Designing a nanobody against a MarR family transcriptional regulator

The surface covered by the nanobody consisted mostly of helix, with an adjoining strand and loop, and it mixed charged and hydrophobic side chains. It belonged to a MarR family transcriptional regulator from Alphaproteobacteria. All structures and outcomes here were computed, with a model's score for the interface standing in for any measurement of binding.

Target sequence: MMNTVTSLMAESPEHLSPIGAGVLVAAHFGVSSDSRSFASKLGVAHALVLRECVTLAEEHQLISLENREERSQRLFYSLTAQGHDLLAKVH

Starting nanobody (VHH): QVQLQESGGGLVQAGGSLRLSCAASGITSDDYAVAWYRQTPGKQRERIAIIFLSGKIKYVDSVKGRFTISRDDAKNTMYLQMNSLIPEDTAVYYCNLLEIDGGTLGEFWGRGTQVTVSS

Co-folded model of the target and the binder:
Amino acid sequence: MMNTVTSLMAESPEHLSPIGAGVLVAAHFGVSSDSRSFASKLGVAHALVLRECVTLAEEHQLISLENREERSQRLFYSLTAQGHDLLAKVH
Amino acid sequence: QVQLQESGGGLVQAGGSLRLSCAASGITSDDYAVAWYRQTPGKQRERIAIIFLSGKIKYVDSVKGRFTISRDDAKNTMYLQMNSLIPEDTAVYYCNLLEIDGGTLGEFWGRGTQVTVSS
């Protein structure tokens, strides 16, 4: 997982943060596909993970947010076609 | 509870201008992204302009150079200045806000305002 995160940051045409790259890799390997599970496993604040998920979805179009209700305390997400393509380049 | 209200839509001749406003109430944090979408009948909503959480701004190609998104944080209001309008800009325009408030993400929509551009 860490080798893939490092490769993703190096190979991405976008400026991916370590947390953002981690979200993509964790989703790819089936380790985590929701914001609260990822935050718990990585020991980072949930608000930071939420911000990274929004950036990955809205700015980079690498994930799709599956539950965009008026308020959500846990985001579920999946890789987009672009996200899958990016990970295919480094894996 | 966040509520969004659009205004400033209407009928305008091609080549004209309109300024849309979106007043937001109930915002509980400064940590939000704002966007304008538009929708024509039978088509999916299209995001045409966004101010990301970072403050970076992006437009779709069809409106670049003609439309300008901005926000006034003191008034919790966002704007879309639309210049050089063409009939293809005819649509219902919606404002959209994504707010991060502690451990929650909230997505909110306005009810929309009609813009009609006549030839």
């Amino acid at each position: 997982m860490m080798n893939t995160v490092t490769s993703l940051m190096a190979e991405s045409p976008e400026h991916l943060s370590p947390i953002g790259a981690g979200v993509l890799v964790a989703a790819h390997f089936g380790v985590s596909s929701d914001s609260r599970s990822f935050a718990s496993k990585l020991g980072v604040a949930h608000a930071l993970v939420l911000r990274e998920c929004v950036t990955l979805a809205e700015e980079h179009q690498l994930i799709s947010l599956e539950n965009r209700e008026e308020r959500s305390q846990r985001l579920f997400y999946s890789l987009t076609a672009q996200g899958h393509d990016l990970l295919a380049k480094v894996h | 509870q966040v509520q969004l209200q659009e205004s400033g839509g209407g009928l305008v001749q091609a080549g004209g201008s309109l300024r849309l406003s979106c007043a937001a109430s109930g915002i509980t944090s400064d940590d939000y992204a704002v966007a304008w979408y538009r929708q024509t009948p039978g088509k999916q909503r299209e995001r045409i302009a966004i101010i990301f959480l970072s403050g970076k701004i992006k437009y779709v190609d069809s409106v670049k150079g003609r439309f300008t998104i901005s926000r006034d944080d003191a008034k919790n209001t966002m704007y879309l200045q639309m210049n050089s309008l063409i009939p293809e800009d005819t649509a219902v325009y919606y404002c959209n806000l994504l707010e991060i408030d502690g451990g929650t993400l909230g997505e909110f929509w306005g009810r929309g305002t009609q813009v009609t551009v006549s030839s």

Residues were numbered sequentially along each chain, without an antibody numbering scheme. In the starting model, the nanobody's CDR1 loop reached target Arg51, and CDR2 lay against target Arg51, Val54, Glu58 and Glu59. CDR3 stretched from target His46 across Leu50 and Val54 to the segment from Arg68 to Leu75. Each round mutated the current lead, the best design up to that point, and was compared with it.

Round 1. The combination p.Ser54Met + p.Ile100Trp + p.Phe108Gly was far inferior to the starting design by the score. In CDR3, Ile100 had packed against target Leu50 and Arg51, and Phe108 against target Glu70 and Arg71, while Ser54 in CDR2 had only grazed target Glu59. The variant could not be placed reliably on the target. Tryptophan may have crowded one site while glycine emptied another.

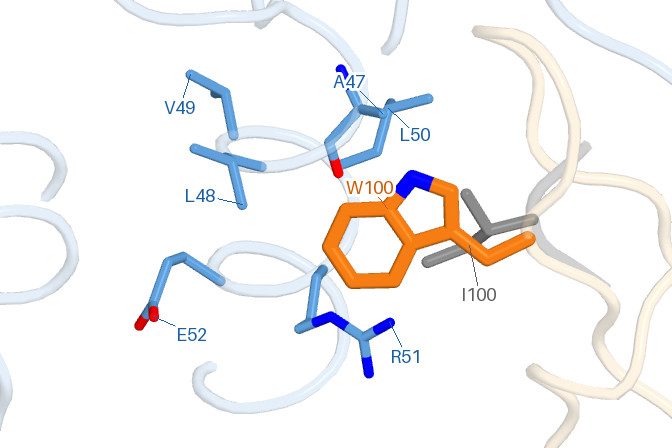
The mutation p.Ile100Trp, laid onto the earlier pose near target Leu50 and Arg51, with the old side chain gray, the new one orange and target residues blue. These views use one predicted model apiece and draw its polar contacts as dashes; only those that persist from model to model count as bonds in the text.

Round 2. With p.Ile100Leu + p.Thr104Val + p.Phe108Trp, all in CDR3, the design was far inferior. No dependable pose emerged, although the substitutions looked conservative. Thr104 had rested on target Ser72 and Gln73, where valine would offer no hydroxyl. Altered shapes at positions 100 and 108 were equally possible causes.

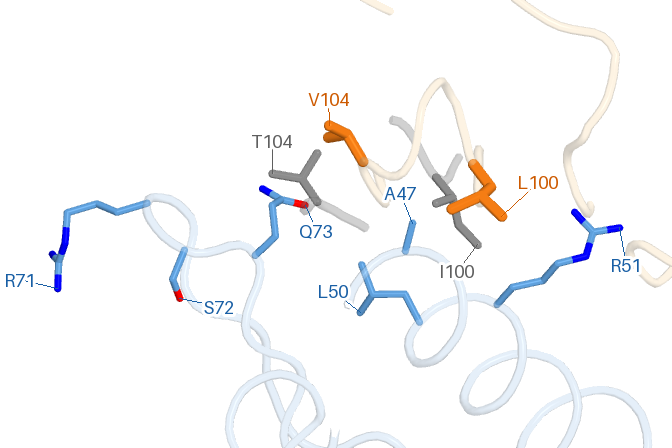
The mutations p.Ile100Leu and p.Thr104Val near target Leu50, Arg51, Ser72 and Gln73.

Round 3. The pair p.Lys56Arg + p.Glu99Met left the score about level. Arg56 in CDR2 kept lysine's salt bridge to target Glu59 and added packing, whereas Met99 in CDR3 gave up the bridge to target Arg71. That bridge was perhaps dispensable, or its loss was offset. The starting design remained the current lead.

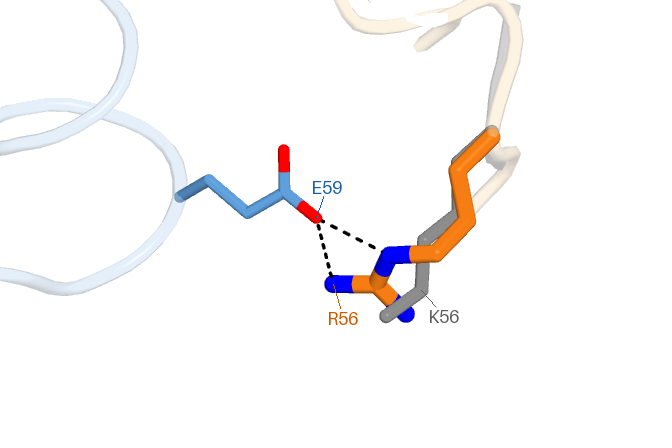
The mutation p.Lys56Arg beside target Glu59.

Round 4. Introducing p.Ala33Arg + p.Phe52Gly + p.Gly103Asp gave a superior design, which became the current lead. In CDR1, Ala33 had made no steady contact, but Arg33 packed on target Glu58 and formed a salt bridge with it. In CDR3, Gly103 had offered only a backbone hydrogen bond to target His46; Asp103 hydrogen-bonded to and packed on that histidine and paired with target Arg36. Removing the Phe52 ring cost CDR2 its packing at that position on target Glu58 and Glu59. The pose shifted, bringing backbone hydrogen bonds from Leu53 and Ser54 to target Glu59 but breaking the salt bridges of the nanobody's Arg47 and Lys56 to Glu58 and Glu59. The new charge pairs plausibly outweighed the losses, though no mutation was tested alone.

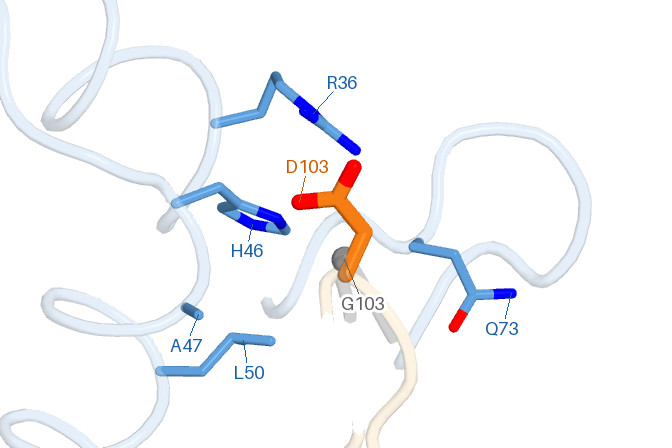
The mutation p.Gly103Asp near target Arg36 and His46.

Round 5. The CDR2 mutations p.Leu53Glu + p.Lys58Ile proved far inferior to the current lead. Leu53 had packed on target Arg51 and Val54, and the nanobody's Lys58 had hydrogen-bonded to the backbone of target Glu59. The variant had no credible pose. Glutamate probably suited that partly hydrophobic site poorly, and an isoleucine side chain could not donate the hydrogen bond.

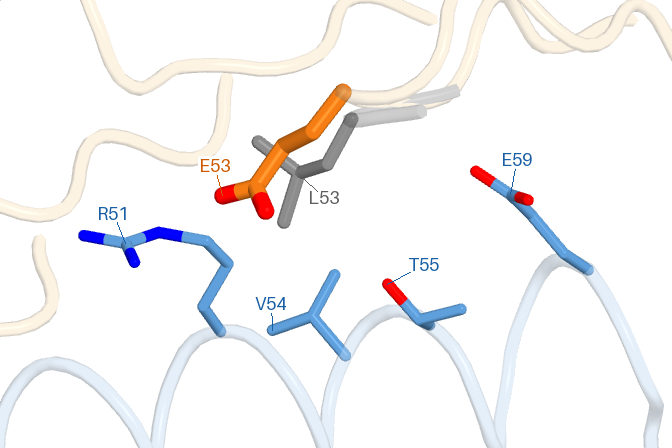
The mutation p.Leu53Glu near target Arg51, Val54 and Glu59.

Round 6. After p.Gly52Arg + p.Gly102Phe, the design was neither superior nor inferior, and the current lead was kept. Arg52 packed on target Glu59, which glycine had hardly reached, but formed no salt bridge. Phe102 in CDR3 merely brushed target Ala47, much as glycine had. Elsewhere, Glu99 gained a bridge to target Arg71 while Arg33 lost packing on target Glu58, so gains and losses may have cancelled.

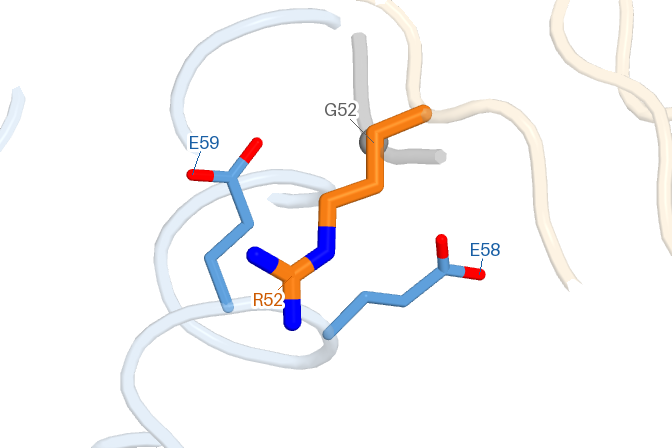
The mutation p.Gly52Arg beside target Glu58 and Glu59.

Round 7. The variant p.Lys56Ser + p.Asp103Tyr was inferior by the score. Ser56 lost the salt bridge that lysine had made to target Glu14 in the shifted pose. Tyr103 still packed on target His46 and hydrogen-bonded to it through the backbone, but had no charge to pair with target Arg36. Either missing bridge could have explained the decline.

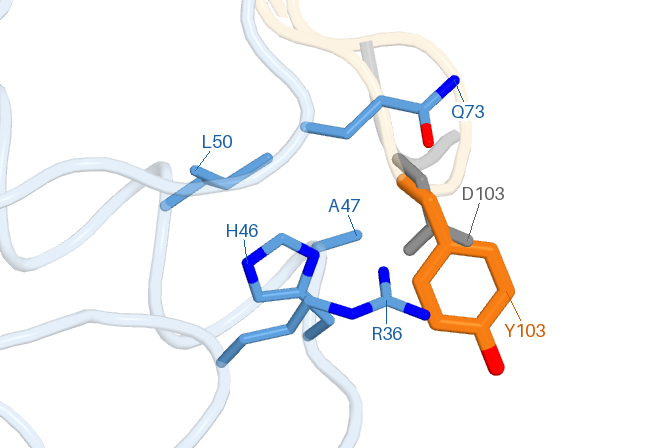
The mutation p.Asp103Tyr near target Arg36 and His46.

Round 8. Combining p.Ser54Ala + p.Leu98Met made the design far inferior. Ala54 kept the backbone hydrogen bond to target Glu59 but lost the one made by the serine hydroxyl. Met98 in CDR3 packed on target Val54, as leucine had. The hydroxyl may have mattered, although so small a change in contacts did not fully explain the drop.

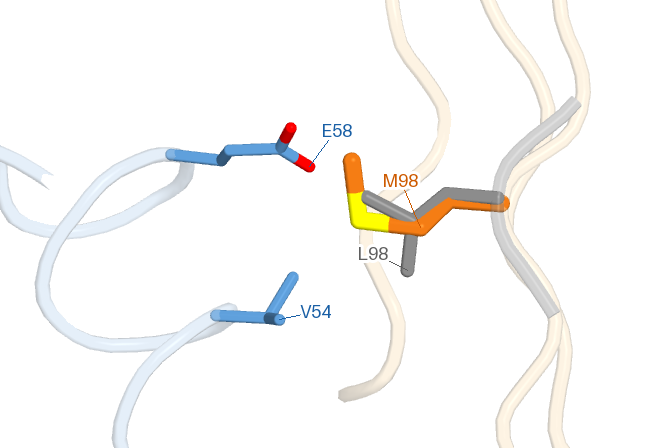
The mutation p.Leu98Met near target Val54 and Glu58.

Round 9. For p.Leu98Phe + p.Asp103Tyr, the result was far inferior, with no trustworthy pose. Tyrosine again removed the charge facing target Arg36. Since a design carrying it had still docked in round 7, the rigid phenylalanine ring may have added a problem where Leu98 had met target Val54.

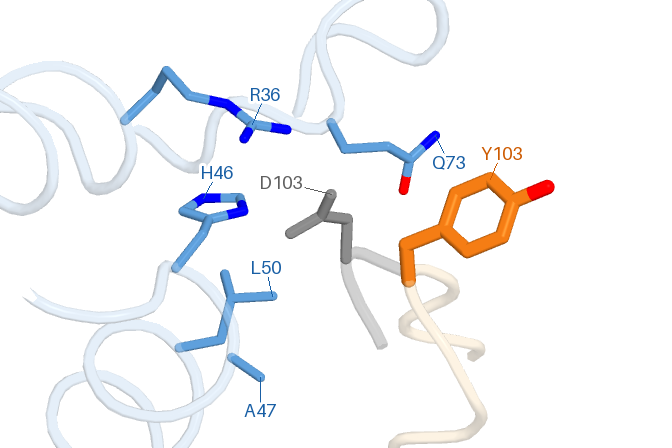
The mutation p.Asp103Tyr, laid onto the earlier pose near target Arg36 and His46.

Round 10. Two aromatic substitutions in CDR2, p.Leu53His + p.Lys56Tyr, scored as far inferior. Histidine put a polar ring where leucine had packed on target Arg51 and Val54, and tyrosine removed the charge that had paired with target Glu14. The model found no convincing pose, and either change could have been responsible.

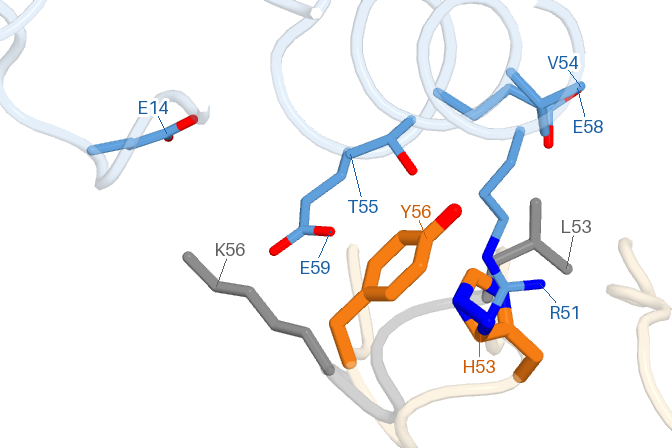
The mutations p.Leu53His and p.Lys56Tyr near target Glu14, Arg51, Val54 and Glu59.

Round 11. The design carrying p.Ser54Asp + p.Ile100Leu was far inferior and lacked a reliable pose. Aspartate replaced a hydrogen-bond donor to target Glu59 with a like charge, which would be expected to repel it. Leucine, as in round 2, changed the branching of the side chain that had fitted against target Leu50 and Arg51.

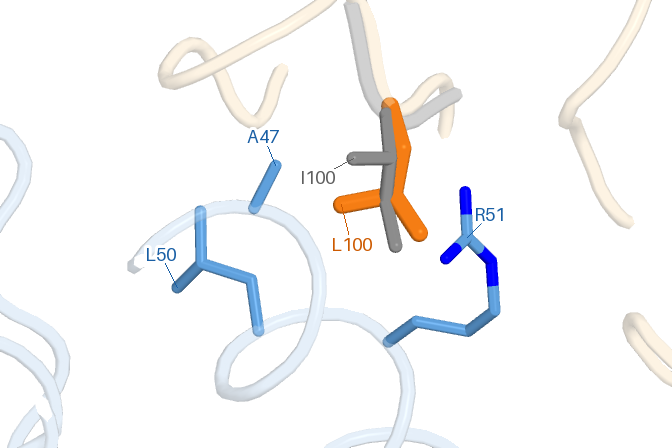
The mutation p.Ile100Leu near target Ala47, Leu50 and Arg51.

Round 12. By the score, p.Asp31Tyr + p.Thr104Lys was far inferior to the current lead. In CDR1, Tyr31 traded aspartate's salt bridge to target Arg51 for a hydrogen bond and packing. Lys104 packed on target Gln73, which threonine had only skimmed, but neighboring Leu105 lost its packing on target Val54 and Leu75. Removing an acid and adding a base probably suited this arginine-rich part of the target poorly.

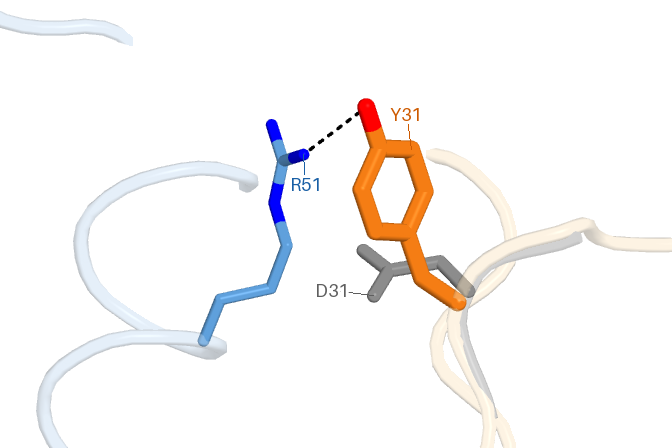
The mutation p.Asp31Tyr beside target Arg51.

Round 13. The mutations p.Leu53Lys + p.Lys58Arg also yielded a far inferior design, whose position on the target was unresolved. Lys53 would have brought a positive charge against target Arg51 and Val54. Arginine could in principle have kept the hydrogen bond to the backbone of target Glu59, making the loss of leucine the likelier cause.

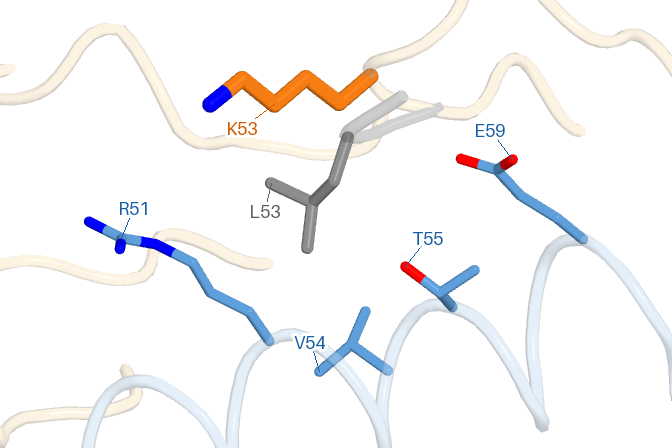
The mutation p.Leu53Lys near target Arg51, Val54 and Glu59.

Round 14. Together, p.Arg33Gln + p.Leu53Gln + p.Asp103Lys were far inferior. They removed the charge paired with target Glu58, made the side chain on target Val54 polar, and reversed the charge facing target Arg36. Any of these could have accounted for the absence of a dependable pose.

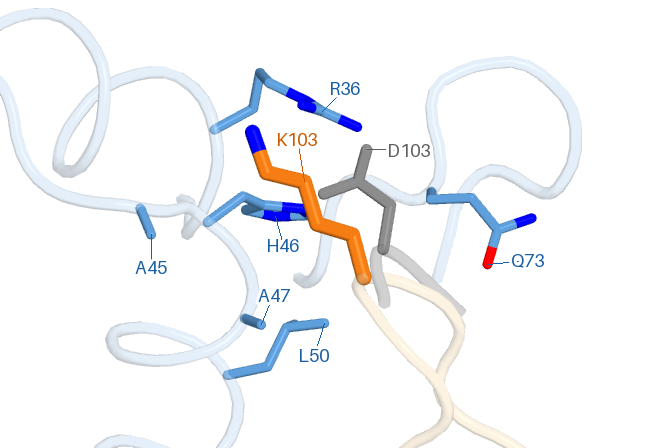
The mutation p.Asp103Lys, laid onto the earlier pose near target Arg36 and His46.

Round 15. The set p.Arg33Leu + p.Asp103Tyr + p.Gly106Gln produced a far inferior score and no credible complex. Neither leucine nor tyrosine could maintain the salt bridges to target Glu58 and Arg36. Gly106 in CDR3 had scarcely contacted target Arg68, but a side chain there may have restricted the loop.

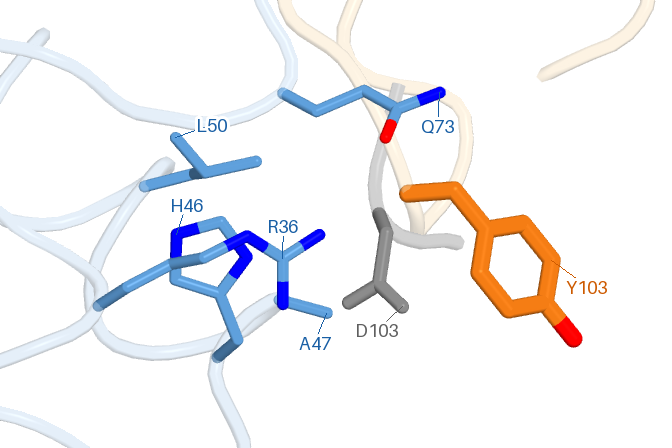
The mutation p.Asp103Tyr near target Arg36, His46 and Gln73.

Round 16. With p.Leu98Ile + p.Thr104Glu, the design was superior and took over as the current lead. Ile98 packed on target Val54 as before. Where threonine had made only glancing contact, Glu104 packed on target Arg71 and Gln73 and formed a salt bridge with Arg71. Leu105 and Glu107 gained backbone-to-backbone hydrogen bonds with target Ser72 and Glu70, and Glu107 paired with target Arg68, though Leu105 lost its packing on target Val54. An acid anchoring CDR3 to this basic loop was the likelier explanation, consistent with the lysine result in round 12.

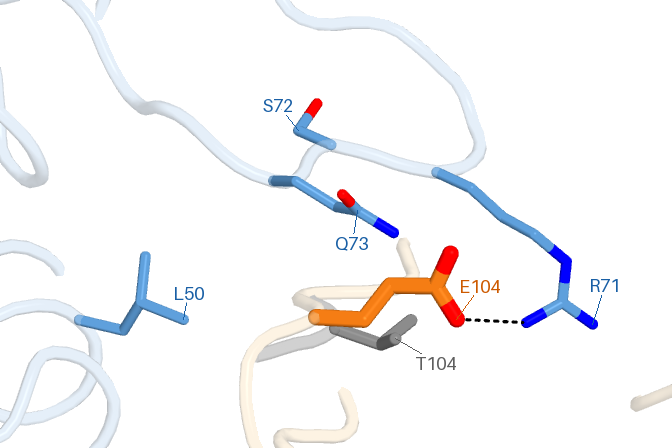
The mutation p.Thr104Glu near target Arg71, Ser72 and Gln73.

Round 17. The pair p.Lys58Arg + p.Gly106Ser was far inferior to the current lead. The nanobody's Arg58 kept lysine's contacts with target Glu59 and even added a salt bridge to target Glu14. Ser106, however, made no steady contact, and its neighbors lost their backbone hydrogen bonds to target Ser72 and Glu70. Leu105 also left target Leu75, suggesting that serine had disturbed the loop.

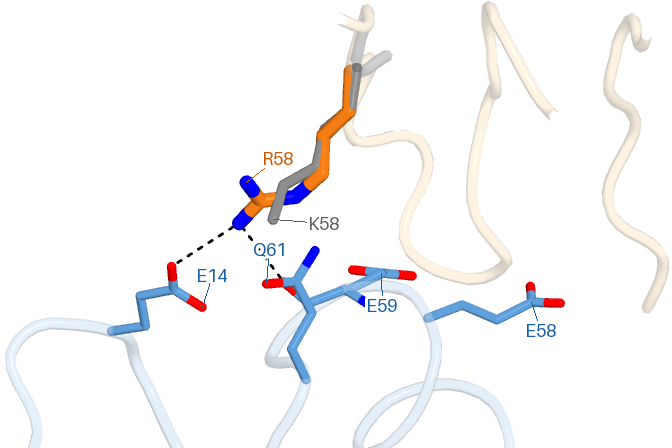
The mutation p.Lys58Arg near target Glu14 and Glu59.

Round 18. The score for p.Lys56Arg + p.Gly106Ser was likewise far inferior. Arg56 packed on target Glu59, which lysine had barely reached, and hydrogen-bonded to target His60. Ser106 again found no steady partner, Leu105 lost target Ser72 and Leu75, and Glu104 lost packing on target Arg71. The recurring damage pointed to the shared mutation: glycine probably allowed a backbone shape that serine disfavored.

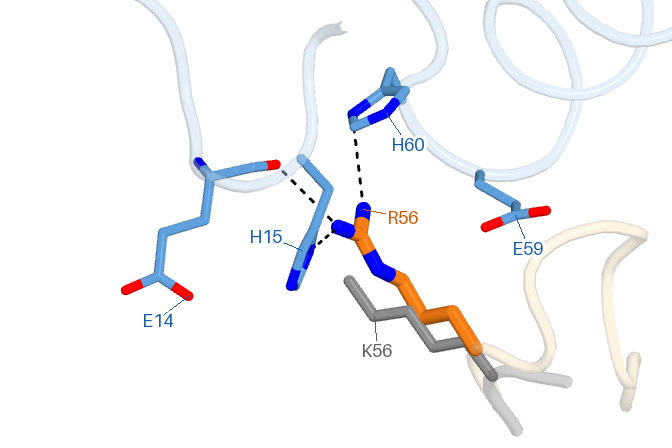
The mutation p.Lys56Arg near target Glu59 and His60.

Round 19. Making p.Gly52Tyr + p.Ile98Arg resulted in a superior design, the new current lead. Tyr52 restored aromatic packing on target Glu58 and Glu59, like that of the original phenylalanine. Arg98 exchanged packing on target Val54 for packing and a salt bridge with target Glu58, joining Arg33 there. Leu105 returned to target Val54 and Lys56 again paired with target Glu59, while the nanobody's Arg47 and Ile50 lost contacts with target Glu58. Both added packing and better charge matching may have contributed.

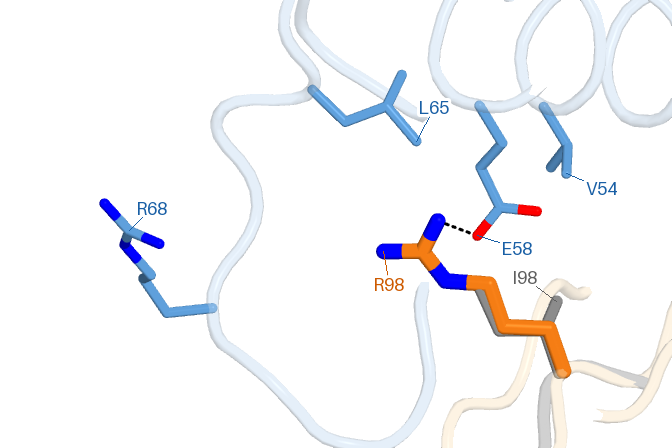
The mutation p.Ile98Arg near target Val54, Glu58, Leu65 and Arg68.

The round 19 design was the best overall, far superior to the start by the score and with a confidently predicted interface. Its net changes were p.Ala33Arg + p.Phe52Tyr + p.Leu98Arg + p.Gly103Asp + p.Thr104Glu.

Final nanobody: QVQLQESGGGLVQAGGSLRLSCAASGITSDDYRVAWYRQTPGKQRERIAIIYLSGKIKYVDSVKGRFTISRDDAKNTMYLQMNSLIPEDTAVYYCNLREIDGDELGEFWGRGTQVTVSS

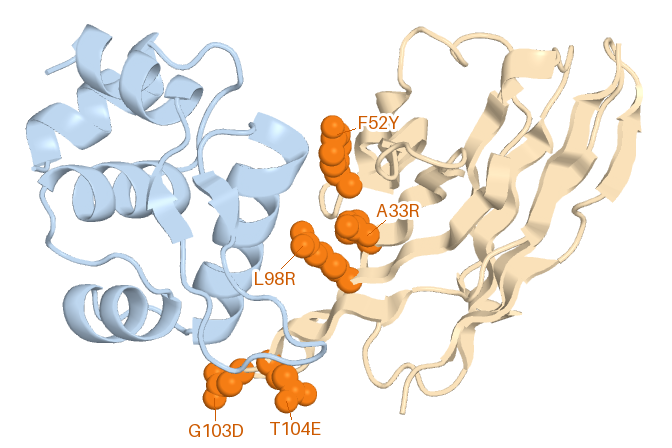
The final complex, with the target pale blue, the nanobody pale orange and side chains that differ from the start as orange spheres.

The predictions favored a binder that matched the target's charges patch by patch. Target Glu58 was best met by arginines at nanobody positions 33 and 98, and target Glu59 by the Ser54 hydroxyl and a basic residue at 56, with Tyr52 lying across both glutamates. Target Arg51, Arg36 and Arg71 called for acids at nanobody positions 31, 103 and 104, respectively.

Between these charges, the predictions favored aliphatic side chains: the nanobody's Leu53 on target Arg51 and Val54, Ile100 on target Leu50 and Arg51, and Leu105 on target Val54 and Leu75. Phe108 covered target Glu70 and Arg71, and keeping Gly106 appeared to let CDR3 pair its backbone with the target's loop.

Because mutations always came in combination, the cautions remained inferences. The predictions argued against polar or charged residues at nanobody position 53, replacing Ser54 or Ile100, removing the acids at 31 and 103, placing a base at 103 or 104, and adding a side chain at 106.